# Binding the acidic face of acyl carrier protein

This site on bacterial acyl carrier protein poses a mixed chemical problem: a strip of exposed hydrophobic side chains runs between clusters of carboxylates. A binder has to cover the nonpolar surface without stranding the charges beside it. All structures and outcomes here are computed, with binding judged by a model rather than by experiment.

Target: MSVEDKVKKIIAEKLGVEIDKVVPEASFVDDLGADSLDLVELIMSMEEEFETDISDEVAEKLLTVKDVIDYINSH

Starting design: DNFTEEEIELIRELYREVWRAMRDLVRAYAAKQQGEDADEAIERAKRRIRQIDREFRERFGGTDAFKEFFSYVFSFLLRFLRYARNQ

Modelled complex:
């Protein structure tokens, strides 16, 4: 399973949205309906799945699905 | 953003309520770490945080006030829940 496929699956599960809505340009808050707690738990799930640490500064900039995919692919 | 006195008071109340809910979350995790059955208290605190976030968004979504509120709650929860994960 690719990084993109894993990221999309986690997002769909954590936010309770259909995977077809999880497109790269989708904003977590504006398009996918995430609240603050959803986004925190999503970030923590990404850290666990990909065995990476996401700094507070970076976390505040992960606004879209693409932002997460790009971060995982470059780290 | 130009808010009425009523809106300013509501914003202050929502900050007080979310602060209390976040405090309750911290206390519930501390109790769980000491061996108490705190899962219901954790979930109750999380539900209140979500309710307060939803109310703030319904009334002030799209404003700088909501962006600031979201950032405040997000930053606290990220730092705290990461800390709790590592205990």
């Amino acid at each position: 399973m690719s990084v993109e496929d894993k990221v999309k699956k986690i997002i769909a599960e954590k936010l309770g949205v259909e995977i077809d809505k999880v497109v790269p340009e989708a904003s977590f808050v504006d398009d996918l309906g995430a609240d603050s707690l959803d986004l925190v738990e999503l970030i923590m799930s990404m850290e666990e799945e990909f065995e990476t640490d996401i700094s507070d500064e970076v976390a505040e900039k992960l606004l879209t699905v693409k932002d997460v995919i790009d971060y995982i692919n470059s780290h | 953003d130009n808010f009425t006195e009523e809106e300013i008071e509501l914003i202050r109340e929502l900050y007080r309520e979310v602060w209390r809910a976040m405090r309750d979350l911290v206390r519930a995790y501390a109790a769980k770490q000491q061996g108490e059955d705190a899962d219901e208290a954790i979930e109750r605190a999380k539900r209140r945080i979500r309710q307060i976030d939803r109310e703030f968004r319904e009334r002030f979504g799209g404003t700088d006030a909501f962006k600031e509120f979201f950032s405040y709650v997000f930053s606290f929860l990220l730092r705290f829940l990461r800390y709790a994960r590592n205990q």

The design is an 87-residue minibinder that meets the target with helices 2 and 3. Every replacement is in the binder, and each mutant is compared with the baseline, the best design up to that point.

## Around the target's Ser36, and the binder's periphery

We begin with E40A, R50H and F70H together. Glu40 has no stable target contact, Arg50 pairs with target Asp35, Asp38 and Glu41 and lies against Leu37, and Phe70 covers target Val29, Asp35, Ser36 and Leu39. The combination is predicted to be neutral, so the baseline stays. His50 hydrogen-bonds to target Asp35 and still meets Leu37, while His70 bonds to target Ser36, perhaps offsetting the lost interactions.

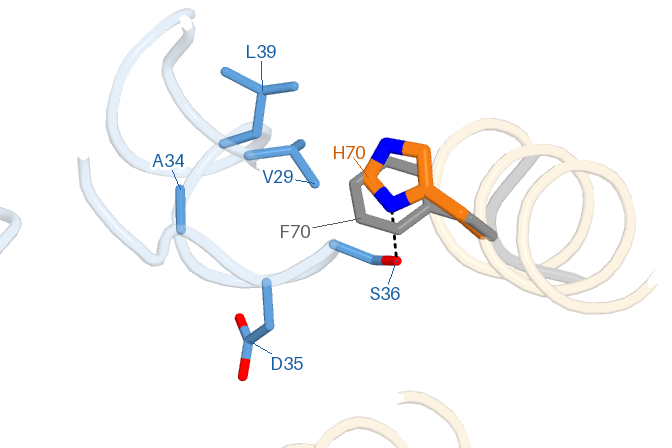
F70H, with the old side chain in gray, the new one in orange, and target residues including Val29, Asp35, Ser36 and Leu39 in blue. These views use one predicted model apiece and draw its polar contacts as dashes; the discussion ignores those that don't recur across predictions.

V73Y enlarges a side chain that rests on target Ser36. The mutant underperforms badly in silico. Tyrosine reaches only the same serine, while Phe70 loses target Asp35 and Phe74 loses target Ile43, suggesting that the ring disturbs its neighbors' fit.

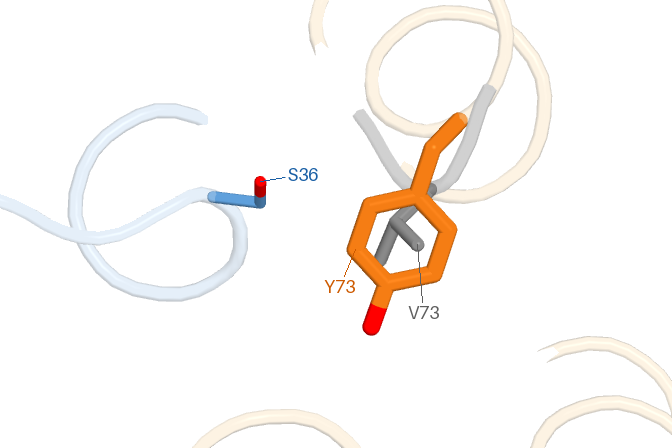
V73Y beside target Ser36.

I8R changes a helix 1 residue with no lasting target contact. No effect on affinity is expected. The arginine also stays clear of the interface, where its charge presumably counts for little.

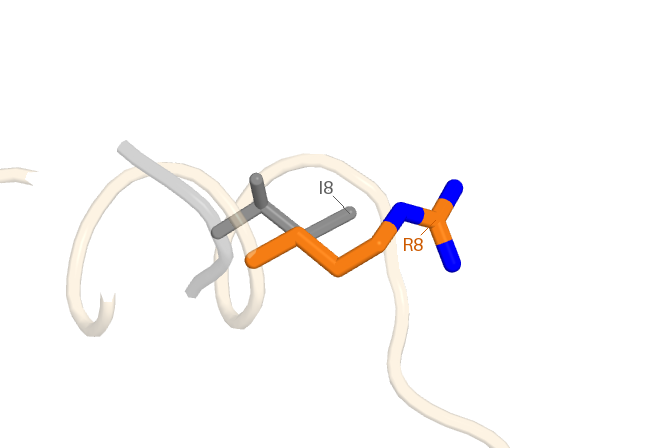
I8R, with no target residue near enough to draw.

R57L replaces a helix 2 arginine that hydrogen-bonds to the backbone of target Ala34. The predicted effect is negligible. Leucine finds no partner, so this peripheral bond appears dispensable.

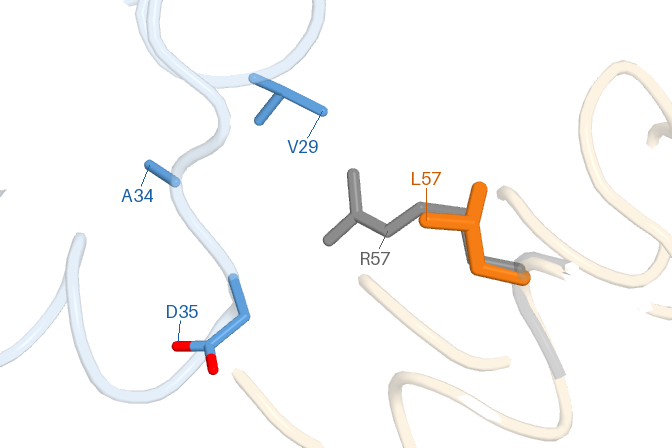
R57L near target Val29, Ala34 and Asp35.

## Helix 3 along the hydrophobic strip

F74L, S75Y and L77P alter the middle of helix 3. Phe74 nestles among target Leu39, Val40, Ile43, Ala59 and Glu60, Ser75 hydrogen-bonds to that glutamate, and Leu77 touches target Leu37. The set is predicted to be strongly deleterious, and the model cannot place the binder reliably. A mid-helix proline is a natural suspect, though no replacement can be singled out.

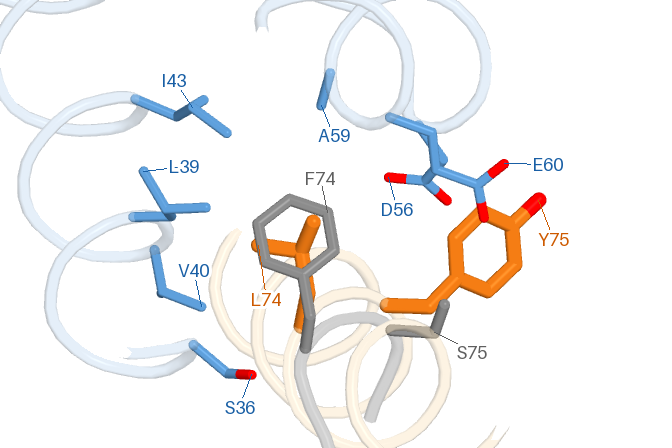
F74L and S75Y, with target Leu39, Val40, Ile43, Ala59 and Glu60.

F70N, F74A and R85P remove both of those phenylalanines from the strip, along with an arginine that lies on target Met44 and pairs with Glu47 and Glu48. Affinity is expected to fall sharply. Asn70 and Ala74 reach only target Ser36, and Pro85 makes no consistent contact. Lost packing and lost charge pairing could both contribute.

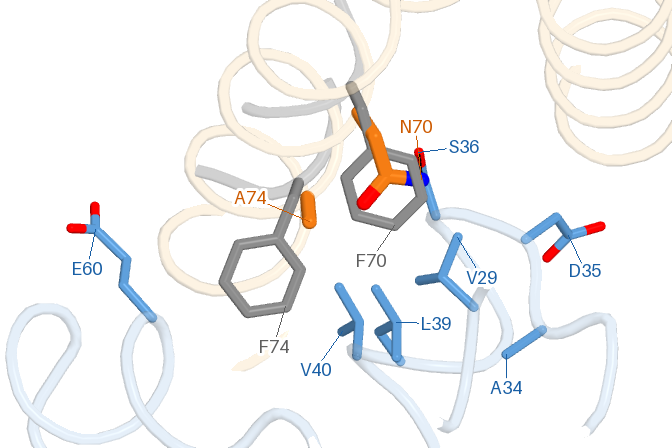
F70N and F74A, with target Val29, Ser36, Leu39, Val40 and Glu60.

R85F changes only the arginine spanning target Met44, Glu47 and Glu48. Its predicted effect is strongly negative. The ring keeps the methionine contact but cannot pair with the glutamates, and Phe74 slips from target Ile43. Hydrophobic contact alone seems insufficient here.

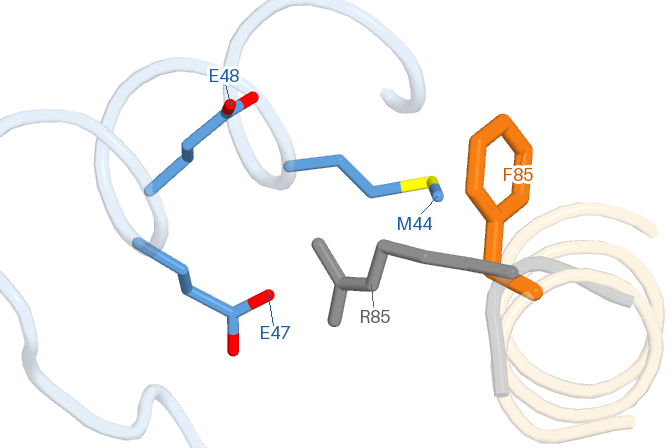
R85F facing target Met44, Glu47 and Glu48.

## Charged and polar positions at the margins

R82K shortens a helix 3 side chain that bridges target Glu47 and Asp56 and bonds to the backbone of Ile54. This mutant outperforms the baseline in silico and takes its place. Lysine preserves all these interactions, while Arg79 loses its salt bridge to target Asp56. The compact ammonium group may fit better, but the contacts do not explain the gain.

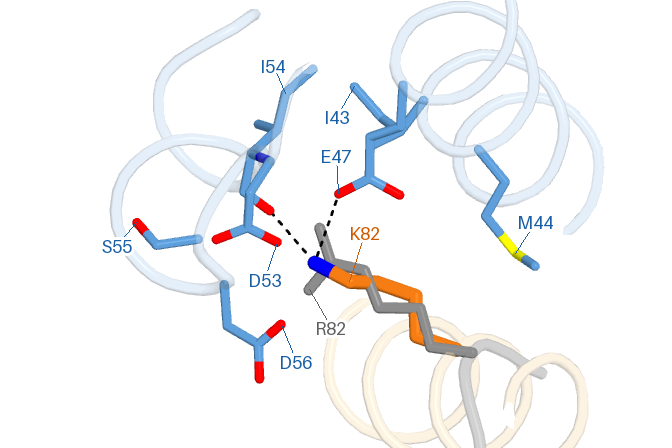
R82K among target Met44, Glu47, Ile54 and Asp56.

On the Lys82 baseline, D53N neutralizes a helix 2 aspartate that touches target Asp35 and hydrogen-bonds to Ser36. The replacement is predicted to be neutral and is not kept. Asparagine makes the same contacts, which apparently need no charge.

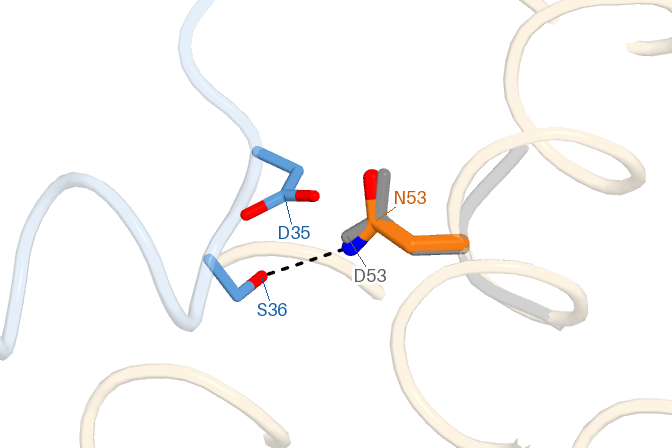
D53N next to target Asp35 and Ser36.

E40A now appears alone, removing a helix 2 carboxylate with no regular target partner. It performs much like the baseline in silico. Alanine is equally uninvolved, and the return of Arg79's bridge to target Asp56 brings no evident benefit.

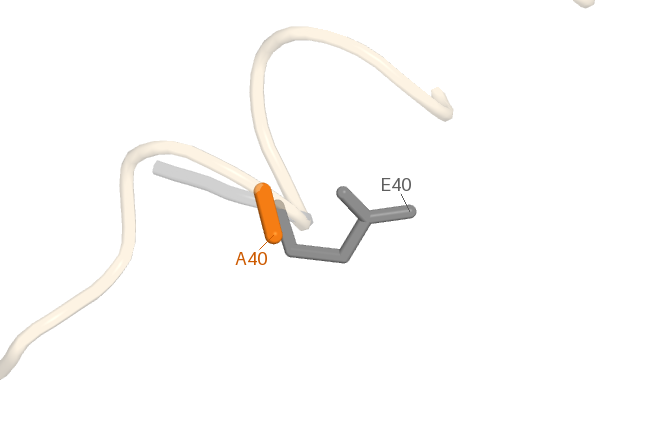
E40A, too far from the target for any of its residues to appear.

## Across both contact helices

F70D, V73Q and R85F replace the ring over target Val29 and Leu39, the valine on target Ser36, and the arginine at target Met44 and Glu47. Together they are expected to reduce affinity greatly. Asp70 keeps just a backbone-mediated bond with target Ser36, Gln73 only grazes that serine, and Phe85 forms no salt bridge. R85F was damaging alone and might account for much of this.

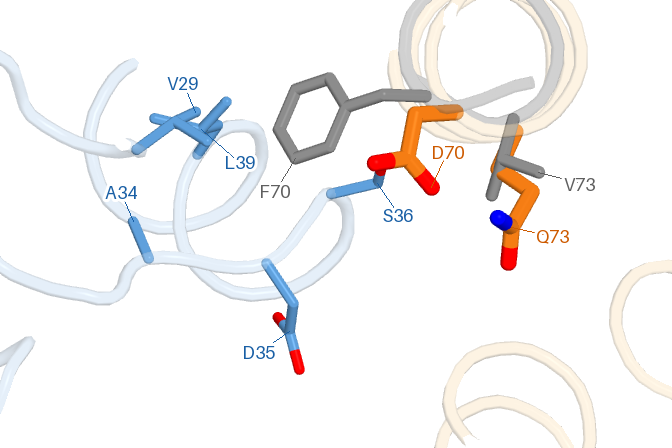
F70D and V73Q, with target Val29, Asp35, Ser36 and Leu39.

K46S, R50G and K82N remove positive charges from both helices. Lys46 touches target Leu37 and pairs with Glu41, Arg50 engages the cluster around target Asp38, and Lys82 bridges target Glu47 and Asp56. The prediction is a large loss of affinity. Ser46 retains target Leu37, Gly50 hardly meets the target, and Asn82 only hydrogen-bonds to target Asp56. Binder Arg54 picks up target Asp35, apparently too little to offset the missing salt bridges.

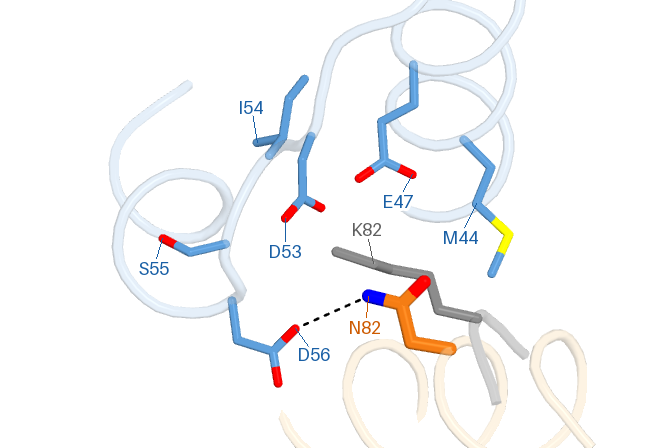
K82N with target Glu47, Ile54 and Asp56.

R50V, D53F and L81K exchange polar and nonpolar character. Arg50 and Asp53 both meet target Asp35, while Leu81 rests on target Val40 and Met44. This mutant falls far below the baseline in silico, with no trustworthy binding geometry. Plausibly, it offers hydrophobes to carboxylates and a charge to the hydrophobic strip.

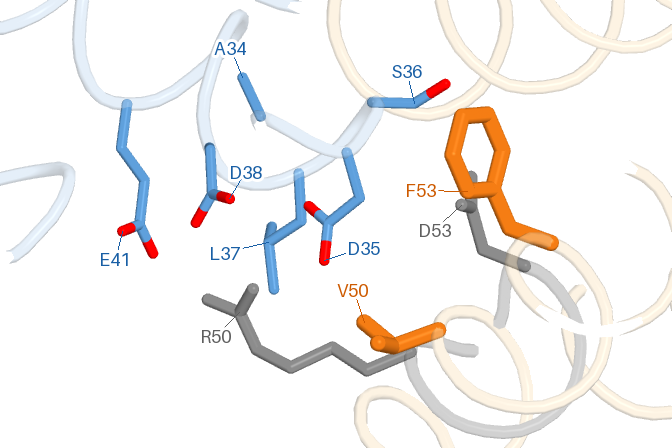
R50V and D53F facing target Asp35, Ser36, Leu37, Asp38 and Glu41.

## The aromatic residues of helix 3

F70V trims the side chain covering target Val29, Asp35, Ser36 and Leu39. Predicted binding is essentially unchanged. Valine only brushes this patch, so the ring's broad contact seems to contribute less than its size suggests.

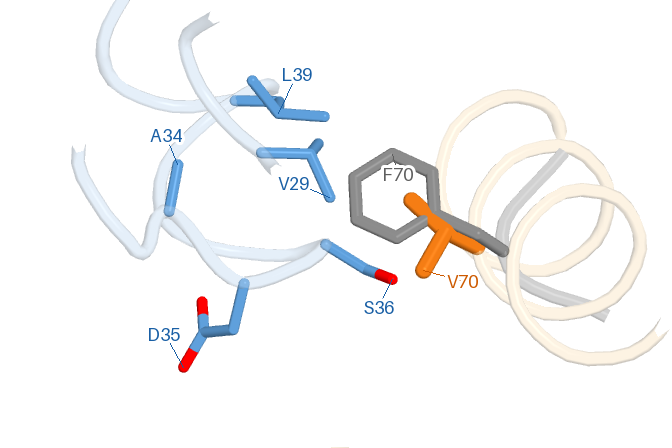
F70V opposite target Val29, Ser36 and Leu39.

F74H puts a polar ring where phenylalanine sits among target Leu39, Val40, Ile43, Ala59 and Glu60. It is predicted to be highly deleterious. Histidine keeps only Leu39 and Val40 of those partners, and is probably too small and polar for this largely hydrophobic spot.

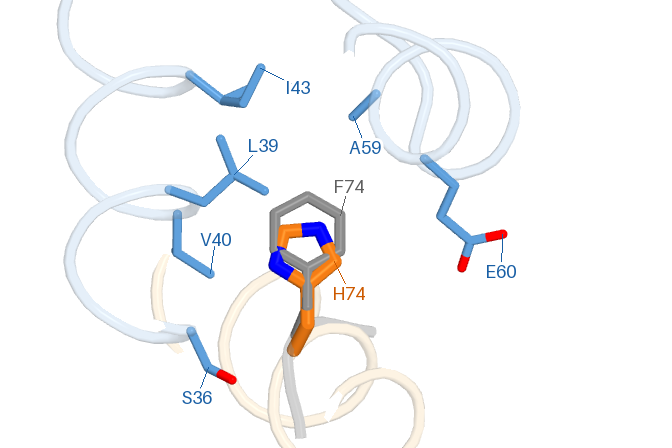
F74H with target Leu39, Val40, Ile43, Ala59 and Glu60.

## The Asp35 cluster and the flanks of helix 3

R50K, F66I and L78R come together. Arg50 pairs with target Asp35, Asp38 and Glu41, Phe66 skims target Val29, and Leu78 lies against target Val40 and Asp56. The predicted effect is large and negative. Lys50 misses target Glu41, and Ile66 has no persistent contact. Arg78 takes up target Glu47, Asp56 and the Ile54 backbone, while Lys82 trades target Glu47 for target Asp53. Competition between these cations is one possible cause.

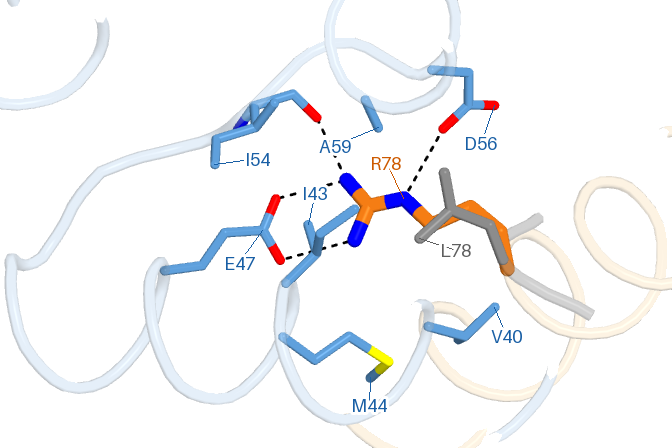
L78R among target Val40, Glu47, Ile54 and Asp56.

R50H, D53N and S71L change the arginine and aspartate facing target Asp35, plus a helix 3 serine with no stable target contact. The combination is expected to enhance affinity and becomes the baseline. His50 hydrogen-bonds to target Asp35 and retains Leu37, which binder Ile49 now also touches. Asn53 keeps the aspartate's contacts, and Leu71 finds no target partner. Dropping a cation and a nearby anion together may suit this cluster, or leucine may stabilize the helix. D53N alone was neutral, and the credit cannot be assigned.

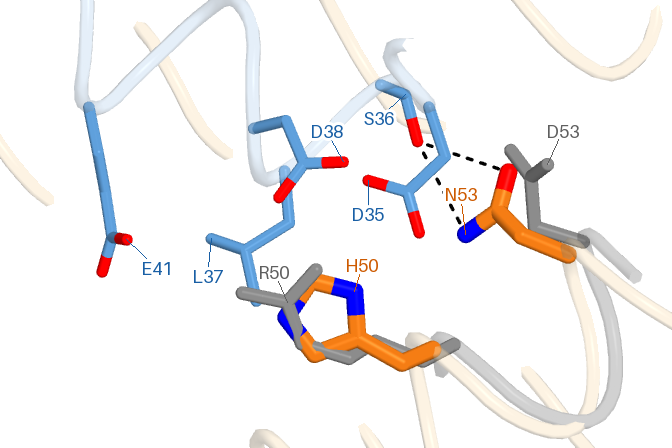
R50H and D53N with target Asp35, Ser36, Leu37, Asp38 and Glu41.

F66L replaces the helix 3 ring that only just reaches target Val29. The predicted effect is neutral, and the baseline stands. Leucine loses that glancing contact, which seems to matter little.

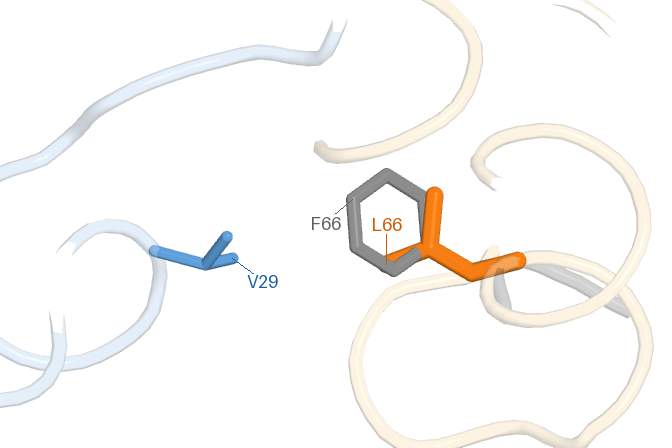
F66L near target Val29.

## What the target asks of a binder

The best design carries R50H, D53N, S71L and R82K. It outperforms the starting design in silico, and its interface is modelled with confidence.

Final design: DNFTEEEIELIRELYREVWRAMRDLVRAYAAKQQGEDADEAIERAKRRIHQINREFRERFGGTDAFKEFFLYVFSFLLRFLKYARNQ

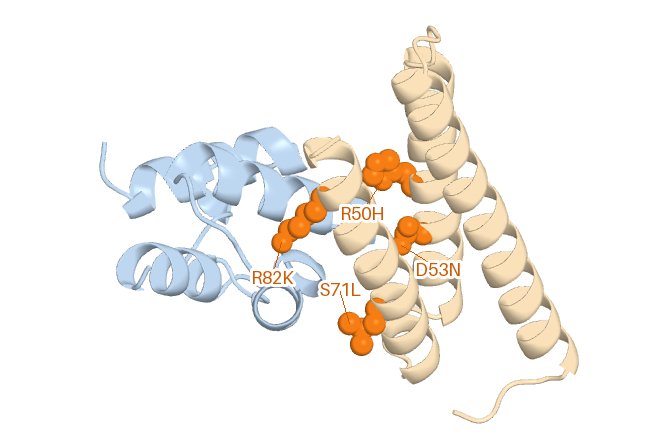
The final complex, with the target in pale blue, the binder in pale orange and the side chains that differ from the start as orange spheres.

The predictions favor a hydrophobic center bordered by well-placed cations. Binder Phe74 is the clearest anchor, a large nonpolar ring against target Leu39, Val40 and Ile43. Leu77, Leu78 and Leu81 extend that surface over target Leu37, Val40 and Met44, although none was tested alone. Position 73 prefers compact valine to tyrosine.

At the edge formed by target Glu47, Glu48 and Asp56, the model favors arginine at binder position 85 and lysine over arginine at 82. Near target Asp35 and Ser36, hydrogen bonding from His50 and Asn53 appears sufficient, with Lys46 still pairing with target Glu41. Binder positions 8, 40, 57, 66 and 70 tolerate the single replacements tried.

The predictions argue against a smaller or polar residue at 74, bulk at 73 and loss of charge at 85. Less certainly, because the evidence comes from combined replacements, they also disfavor proline in helix 3, charges at 78 or 81, and stripping several interface cations at once.